Mutating an antibody Fv against RaiA

The target is the ribosome-associated translation inhibitor RaiA from Ignavibacteriota: MNIRITSRKFKAKESLKDFLRSEIKSLERFNDQIMDCNVVLSFTHLKDSIKTAEFIIKLPKHTITVSVSSDEFEKSVTLAIDKIVKQLVKVKTKKHNRKKVEPKGDVDED

The starting Fv, with VH and VL each numbered sequentially: VH: EVQLVQSGAEVKKPGSSVKVSCKASGYTFFKYALHWVRQAPGQGLEWIGEIVPAGGILNYNQKFKDRATLTVDKSTSTAYMELSSLRSEDTAVYYCARSEMLGRLRDIFDIWGQGTLVTVSS VL: DIQMTQSPSSVSASVGDRVTITCKASQGISSFLAWYQQKPGKSPKLLIYAANKLASGVPSRFSDSGSGTDFTLTISSLQPEDFATYFCQQSFNFLATFGGGTKVEIK

Folding the sequences together gives this model.
Amino acid sequence: MNIRITSRKFKAKESLKDFLRSEIKSLERFNDQIMDCNVVLSFTHLKDSIKTAEFIIKLPKHTITVSVSSDEFEKSVTLAIDKIVKQLVKVKTKKHNRKKVEPKGDVDED
Amino acid sequence: EVQLVQSGAEVKKPGSSVKVSCKASGYTFFKYALHWVRQAPGQGLEWIGEIVPAGGILNYNQKFKDRATLTVDKSTSTAYMELSSLRSEDTAVYYCARSEMLGRLRDIFDIWGQGTLVTVSS
Amino acid sequence: DIQMTQSPSSVSASVGDRVTITCKASQGISSFLAWYQQKPGKSPKLLIYAANKLASGVPSRFSDSGSGTDFTLTISSLQPEDFATYFCQQSFNFLATFGGGTKVEIK
């Protein structure tokens, strides 16, 4: 999975980027076919804490787009990830049974 | 009280299978992942795999993927680990443990079962 | 997979001593590291996770430091009940891996 994090008109702290990378990597537990994850962080006011995390998750035949705003980036990310997980689980449950190499818990039926 | 209670000790012959149970209580079963970790006598901890009851998602350590089977029964809040084609080196204490799946508490094991000793001998 | 290398394998120390245990990750894991205590015949118990956060009921003599690849568990003043084996574990991803363990023996 390729991960790209972009901050619009500000420099995100390395601790926030590390949190993002860790949370994005954990999405693989729900679906091992994720190809790309692009995250755009934006900050509309220095005084007003409107902090937006926008995610674009690319799968072979599907794209998941989620955008969440709150008073904190970590809160926005956490809420966005929860929405992404719900969609990933739906995509996974439609997968047909297929026998292949099993390096992880993505099990195809015989 | 949050608890994971495992089935009792087992003695098995090489080539057989074992199925260890782990009954969860005191929390919302489908909100957490359940993991299996083993410890051979005098050895460290080795992760076997996880099951996410929400969605029935499975992830295995590559070492065990051909012999381990993780299942859950949501109606009884019970997880199971089956290990087949047992060898003497599979003699270990087998633990179930839970983790959160998201956030800063993600993938740490805050609650462990008491362990199940599986002895494999000829 | 992320390999966790723990040292030393054992420590002999007296009550009141400062004990340090190190854990090294094969790649950057930020601050996603947990420490467990295991007493003989018992299951592991969570001590510390991410950014020096103590689990419920863990004494303040336990602390950790580090980020990235190099981490240290410190027991500031060893007590008789701290005789145990200690394990680090990366929580950066769900494919959990553990250090080899450090046995702390009290003289």

All structures and binding effects described here come from computation, and none is an experimental measurement.

Problem. The starting Fv is our first parent sequence, against which mutants are judged. What does VH Met101Gly, in CDR-H3, do to it?

Solution. Predicted binding is far weaker. The methionine lies against target Arg29 and Phe30, and its backbone hydrogen-bonds to Arg29. The mutant has no reliable pose, so we can only infer the cause: glycine removes the packing surface and may loosen the loop. Methionine stays.

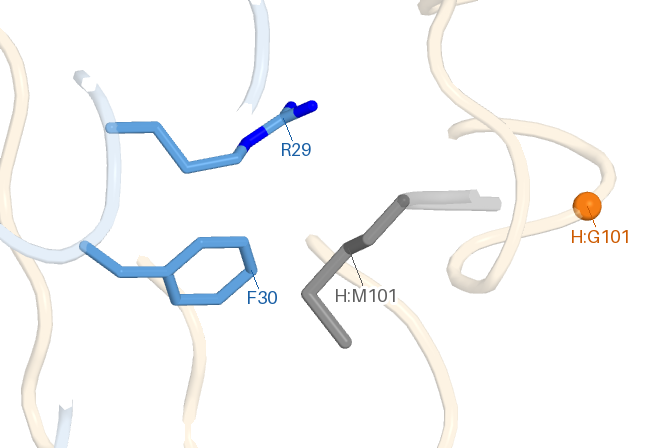
VH Met101Gly overlaid on the parent pose by target Arg29 and Phe30, with the old side chain gray, the new residue orange and the target blue. Only one of the repeated predictions is pictured each time, with dashes for its possible hydrogen bonds; some don't hold up in repeat predictions, and the text doesn't count them.

Problem. What happens when VH His35Asp puts an acid in CDR-H1?

Solution. The mutation is predicted to destabilize the complex and is dropped. The histidine only grazes target Arg29, and the mutant cannot be placed with confidence, so the contacts explain little. A charge may be costly at this usually sheltered antibody position.

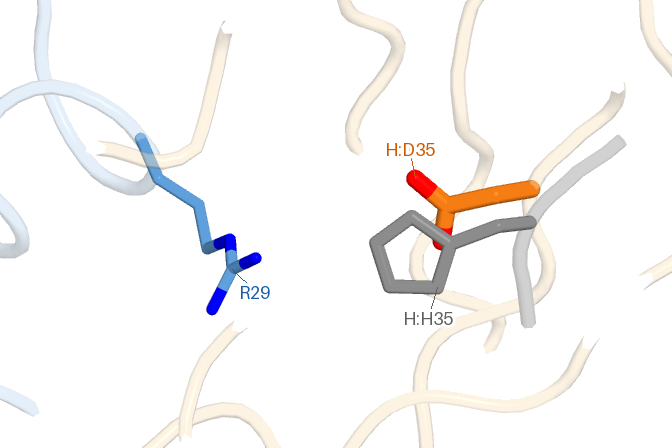
VH His35Asp beside target Arg29.

Problem. Back in CDR-H3, how does VH Arg106Gly fare?

Solution. Predicted binding is much weaker, and the parent sequence stands. The arginine forms a salt bridge with target Glu23, hydrogen-bonds to the side chain and backbone of Ser22, and rests against Ser22 and Ser26. The mutant's pose is uncertain, but glycine has no side chain to do any of this.

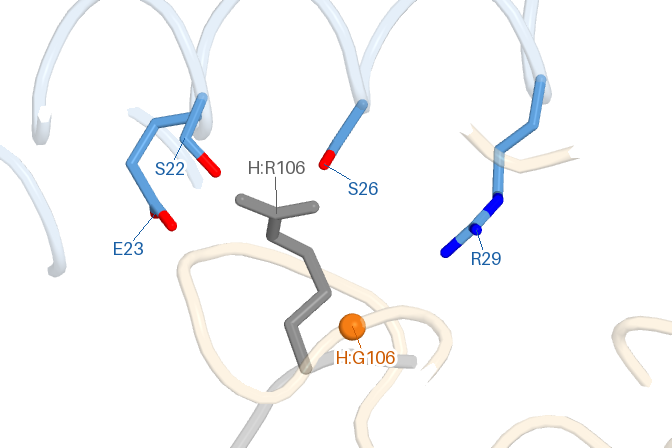
VH Arg106Gly with target Ser22, Glu23, Ser26 and Arg29.

Problem. One residue along, what is the effect of VH Asp107Gln?

Solution. It is predicted to destabilize the complex, so aspartate remains. In the parent sequence, VH Asp107 and VH Glu50 both form salt bridges with target Arg29. Glutamine can hydrogen-bond but carries no charge, which probably accounts for the loss, though there is no dependable mutant structure to check.

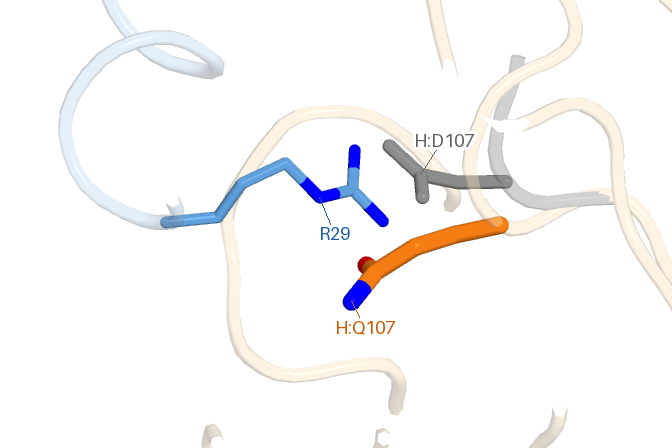
VH Asp107Gln overlaid on the parent pose by target Arg29.

Problem. What if VH Gly103Glu adds a side chain midway along CDR-H3?

Solution. Predicted binding is weaker, and we keep glycine. Its backbone hydrogen-bonds to target Glu23, bringing the loop close to the helix. Where the mutant sits is unclear, but glutamate could both crowd that approach and repel the target's acid.

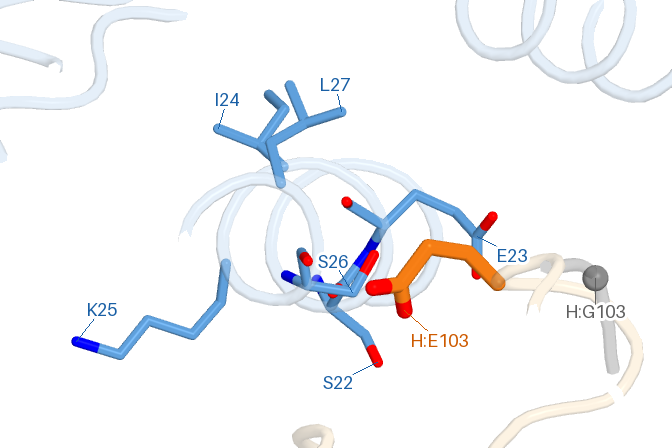
VH Gly103Glu overlaid on the parent pose along target Ser22 to Leu27.

Problem. How does the same loop respond to VH Arg104Pro?

Solution. Predicted binding is about the same. The arginine lies against target Phe19 and pairs with Glu74, whereas proline makes no consistent contact. The pose also shifts, and VH Arg106 loses its hydrogen bond to the backbone of target Ser22. The contacts do not explain why this costs so little, a reminder that a visible salt bridge need not be essential. The parent sequence is unchanged.

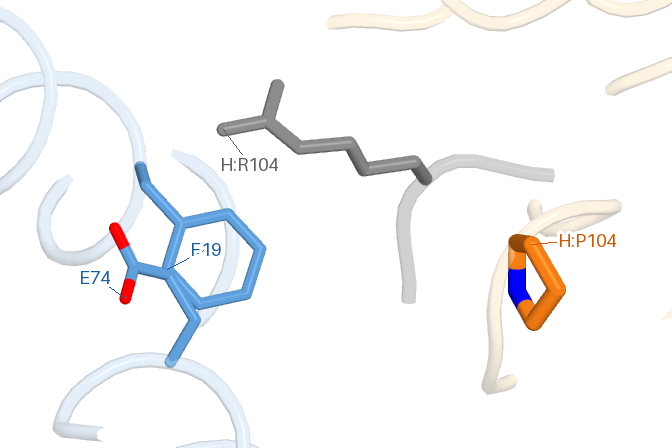
VH Arg104Pro with target Phe19 and Glu74.

Problem. Turning to CDR-L3, what does VL Phe94Leu do?

Solution. It is predicted to destabilize the complex and is set aside. The phenylalanine ring rests against target Glu28 and Arg29, whose side chains offer nonpolar stems beneath their charged tips. Leucine may cover that surface less well, although this mutant yields no trustworthy pose.

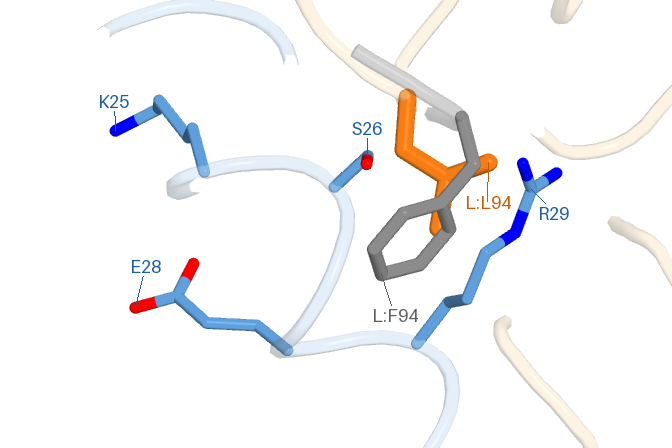
VL Phe94Leu with target Lys25, Ser26, Glu28 and Arg29.

Problem. What comes of a hydrophobic substitution in CDR-H3, VH Arg106Leu?

Solution. Predicted binding is far weaker, so arginine stays. Leucine has bulk that glycine lacks, but its side chain can neither pair with target Glu23 nor hydrogen-bond to Ser22. With the mutant's placement unresolved, we infer that bulk alone is insufficient.

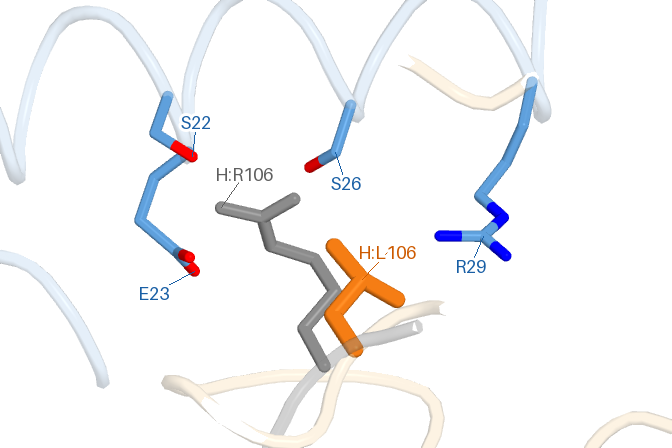
VH Arg106Leu overlaid on the parent pose by target Ser22, Glu23, Ser26 and Arg29.

Problem. And a small polar residue there, VH Arg106Thr?

Solution. This is predicted to destabilize the complex greatly and is also discarded. No convincing pose emerges. Threonine offers a hydroxyl, but presumably lacks the reach and positive charge that let arginine engage target Ser22 and Glu23 together.

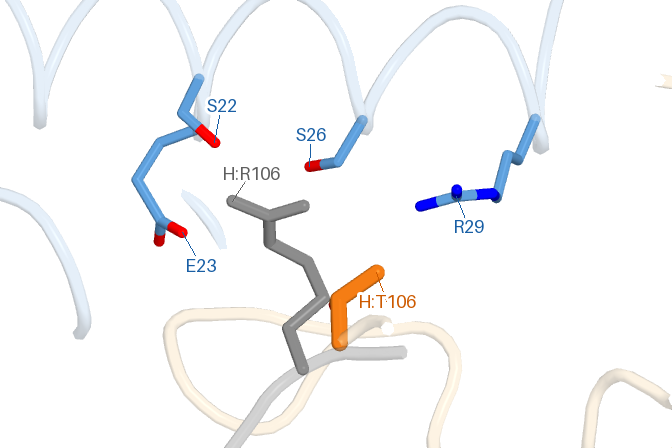
VH Arg106Thr with target Ser22, Glu23, Ser26 and Arg29.

Problem. What follows when VL Phe92His exchanges one ring for another in CDR-L3?

Solution. Predicted binding is essentially unchanged, and phenylalanine is retained. Histidine gives up the packing against target Ser22 but keeps the hydrogen bond to it, which comes from the binder's backbone. As the pose shifts, VH Ile57 meets target Arg29 and VH Arg106 loses its bond to the backbone of target Ser22. These gains and losses may roughly cancel.

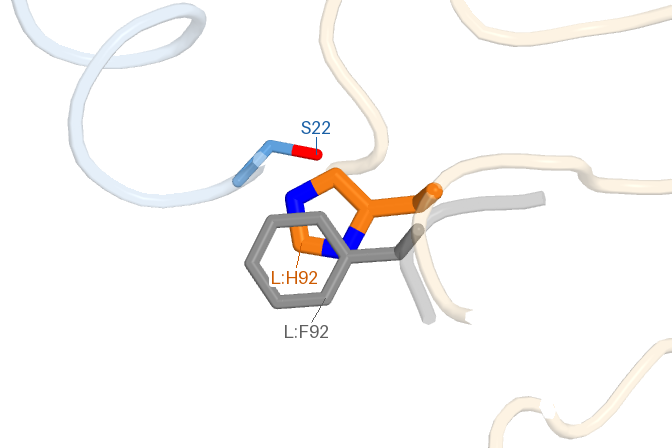
VL Phe92His beside target Ser22.

Problem. What should we expect from shortening a CDR-H2 side chain with VH Leu58Ala?

Solution. Predicted binding is stronger. Neither leucine nor alanine touches the target consistently, and the differences appear elsewhere: VH Val52 now lies against target Arg29 and Phe30, and the VH Met101 backbone hydrogen-bonds to target Ser26. The effect seems indirect, perhaps because the smaller residue lets the loops settle differently. This mutant becomes the parent sequence.

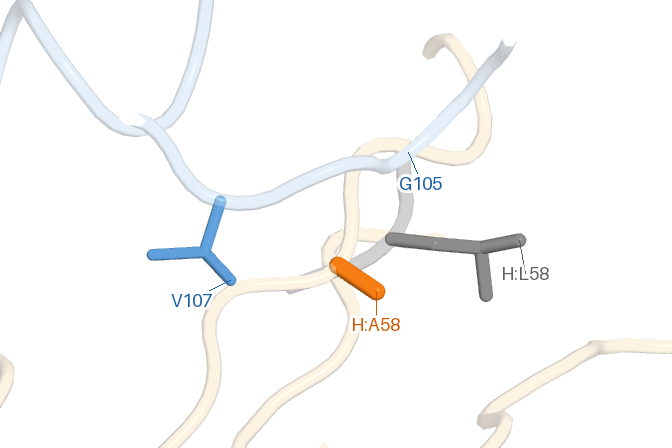
VH Leu58Ala, with target Gly105 and Val107 drawn.

Problem. On this background, how does VH Arg106Pro in CDR-H3 behave?

Solution. Predicted binding is much weaker, and the mutation is not kept. Arginine here still bridges to target Glu23 and both touches and hydrogen-bonds to Ser22. Proline's side chain cannot supply those polar interactions and may also distort the loop, though the mutant's structure is too uncertain to tell.

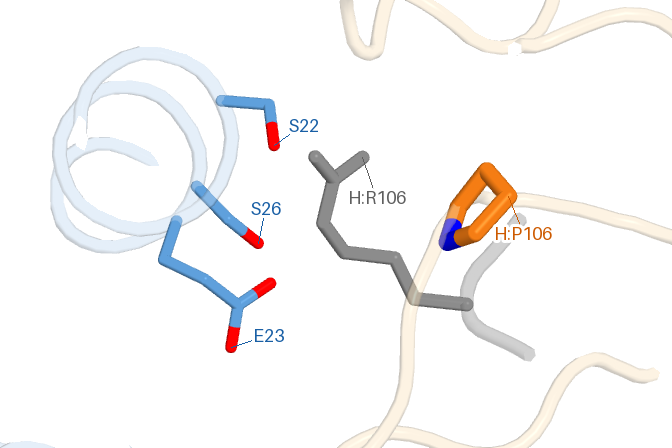
VH Arg106Pro overlaid on the parent pose by target Ser22, Glu23 and Ser26.

Problem. What happens when VH Gly55Tyr places a large ring in CDR-H2?

Solution. The mutation is predicted to stabilize the complex. Glycine has no lasting contact, whereas tyrosine reaches target Phe30 and Val89, nonpolar residues on separate helices. The pose moves, and VH Asn59 gains a hydrogen bond to the backbone of target Arg29, VH Arg106 meets target Ser26, and VL Phe32 meets target Phe19. Meanwhile VH Val52 leaves target Arg29 and Phe30, and VH Leu102 also leaves Phe30. Covering the hydrophobic patch plausibly helps outweigh those losses. Tyrosine joins VH Ala58 in the parent sequence.

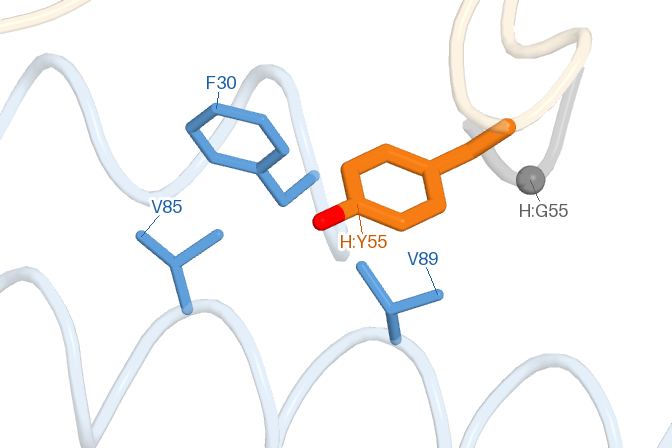
VH Gly55Tyr with target Phe30, Val85 and Val89.

Problem. With CDR-H2 altered, what does VL Phe94Leu in CDR-L3 do now?

Solution. Once more predicted binding is weaker, and phenylalanine stays. This time we can inspect the contacts: leucine still touches target Arg29 but no longer Glu28. VH Asn59 loses its bond to the backbone of target Arg29, while VH Leu102 picks up target Asp82. Seeing the same outcome on both backgrounds suggests that the broad ring fits this site better.

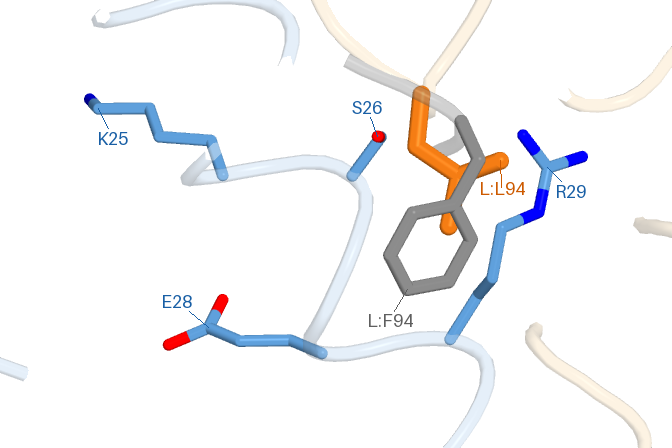
VL Phe94Leu near target Lys25, Ser26, Glu28 and Arg29.

Problem. How does enlarging a CDR-H1 residue, VH Ala33Phe, affect the complex?

Solution. Predicted binding is stronger, and the mutation enters the parent sequence. Alanine scarcely reaches target Arg29, while phenylalanine presses against both Arg29 and Phe30. VH Val52 regains target Phe30, VH Tyr55 adds target Val85, and VH Leu102 adds target Thr78. Notice that VH Met101 loses its backbone hydrogen bond to target Arg29 and its packing against Arg29 and Phe30. The new ring appears to take over the methionine's packing role.

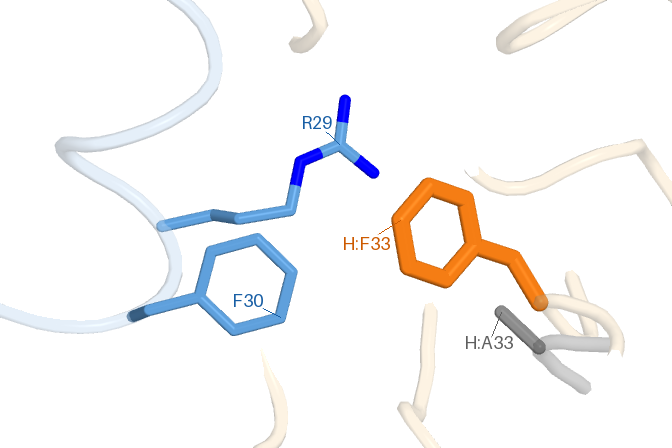
VH Ala33Phe with target Arg29 and Phe30.

Problem. What about another aromatic residue, from VL Asn93Tyr in CDR-L3?

Solution. Predicted binding holds about level, so the parent sequence keeps asparagine. That residue only brushes target Lys25, whereas tyrosine lies against it and hydrogen-bonds to target Glu28. The added contacts bring no clear benefit, possibly because these charged residues are already well satisfied by water.

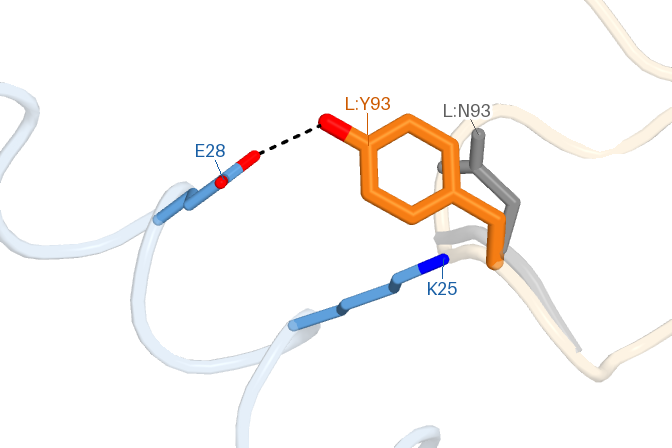
VL Asn93Tyr with target Lys25 and Glu28.

Problem. What results when VH Tyr55Ile trades the CDR-H2 ring for a branched side chain?

Solution. It is predicted to destabilize the complex severely, and tyrosine is kept. Tyrosine spans target Phe30, Val85 and Val89. Isoleucine holds on to Phe30 but touches target Lys92 in place of the valines. The pose shifts, VH Ile57 comes away from target Phe30, and VH Asn59 loses both its packing and its hydrogen bond with target Arg29. Hydrophobicity alone seems insufficient, and the ring's length and flat shape may also steady its neighbours.

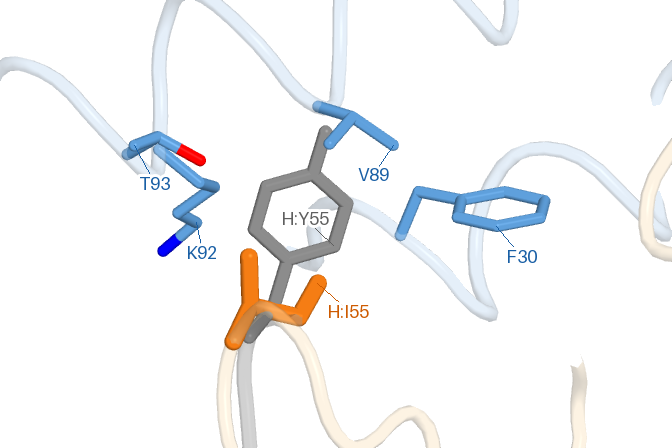
VH Tyr55Ile, with the parent overlaid on the mutant pose, by target Phe30, Val89, Lys92 and Thr93.

The best design overall carries VH Ala33Phe, Gly55Tyr and Leu58Ala. Its interface is modelled with confidence, and its predicted binding is far stronger than that of the starting Fv.

Its sequence is: VH: EVQLVQSGAEVKKPGSSVKVSCKASGYTFFKYFLHWVRQAPGQGLEWIGEIVPAYGIANYNQKFKDRATLTVDKSTSTAYMELSSLRSEDTAVYYCARSEMLGRLRDIFDIWGQGTLVTVSS VL: DIQMTQSPSSVSASVGDRVTITCKASQGISSFLAWYQQKPGKSPKLLIYAANKLASGVPSRFSDSGSGTDFTLTISSLQPEDFATYFCQQSFNFLATFGGGTKVEIK

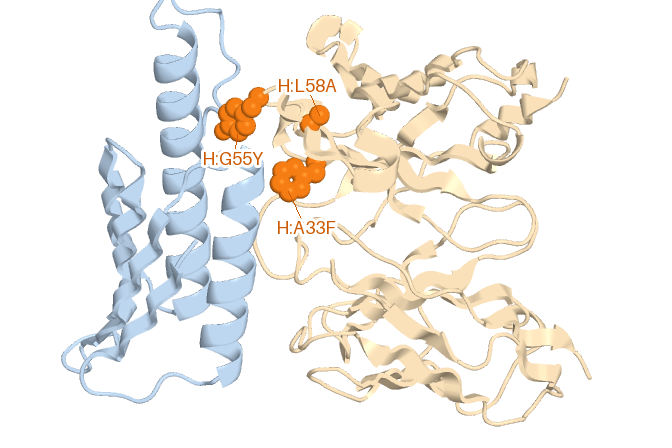
The whole final complex, with the target pale blue, the binder pale orange and side chains that differ from the start as orange spheres.

What, then, does RaiA want from a binder? The predictions favor surrounding target Arg29 and Phe30. Acids at VH Glu50 and Asp107 pair with the arginine, VH Asn59 hydrogen-bonds to its backbone, and the rings of VH Phe33 and VL Phe94 lie against it. Target Phe30 is covered by VH Phe33, Val52, Ile57 and Tyr55, with the tyrosine extending to target Val85 and Val89. Beside these, alanine is preferred to leucine at VH position 58.

Around target Ser22 and Glu23, the predictions favor the long, positive side chain of VH Arg106 and the close backbone approach of VH Gly103. VL Phe32 and Phe92 add packing on that helix, while VH Leu102 covers target Thr78, Ile81 and Asp82 on another. VH position 104 and VL positions 92 and 93 each tolerate the substitution tried, without clear gain.

The predictions argue against replacing VH Arg106, neutralizing VH Asp107, putting acids at VH positions 35 or 103, and exchanging the rings of VH Tyr55 or VL Phe94 for branched aliphatic side chains. They also disfavor glycine at VH position 101, at least while the methionine there packs against target Arg29 and Phe30.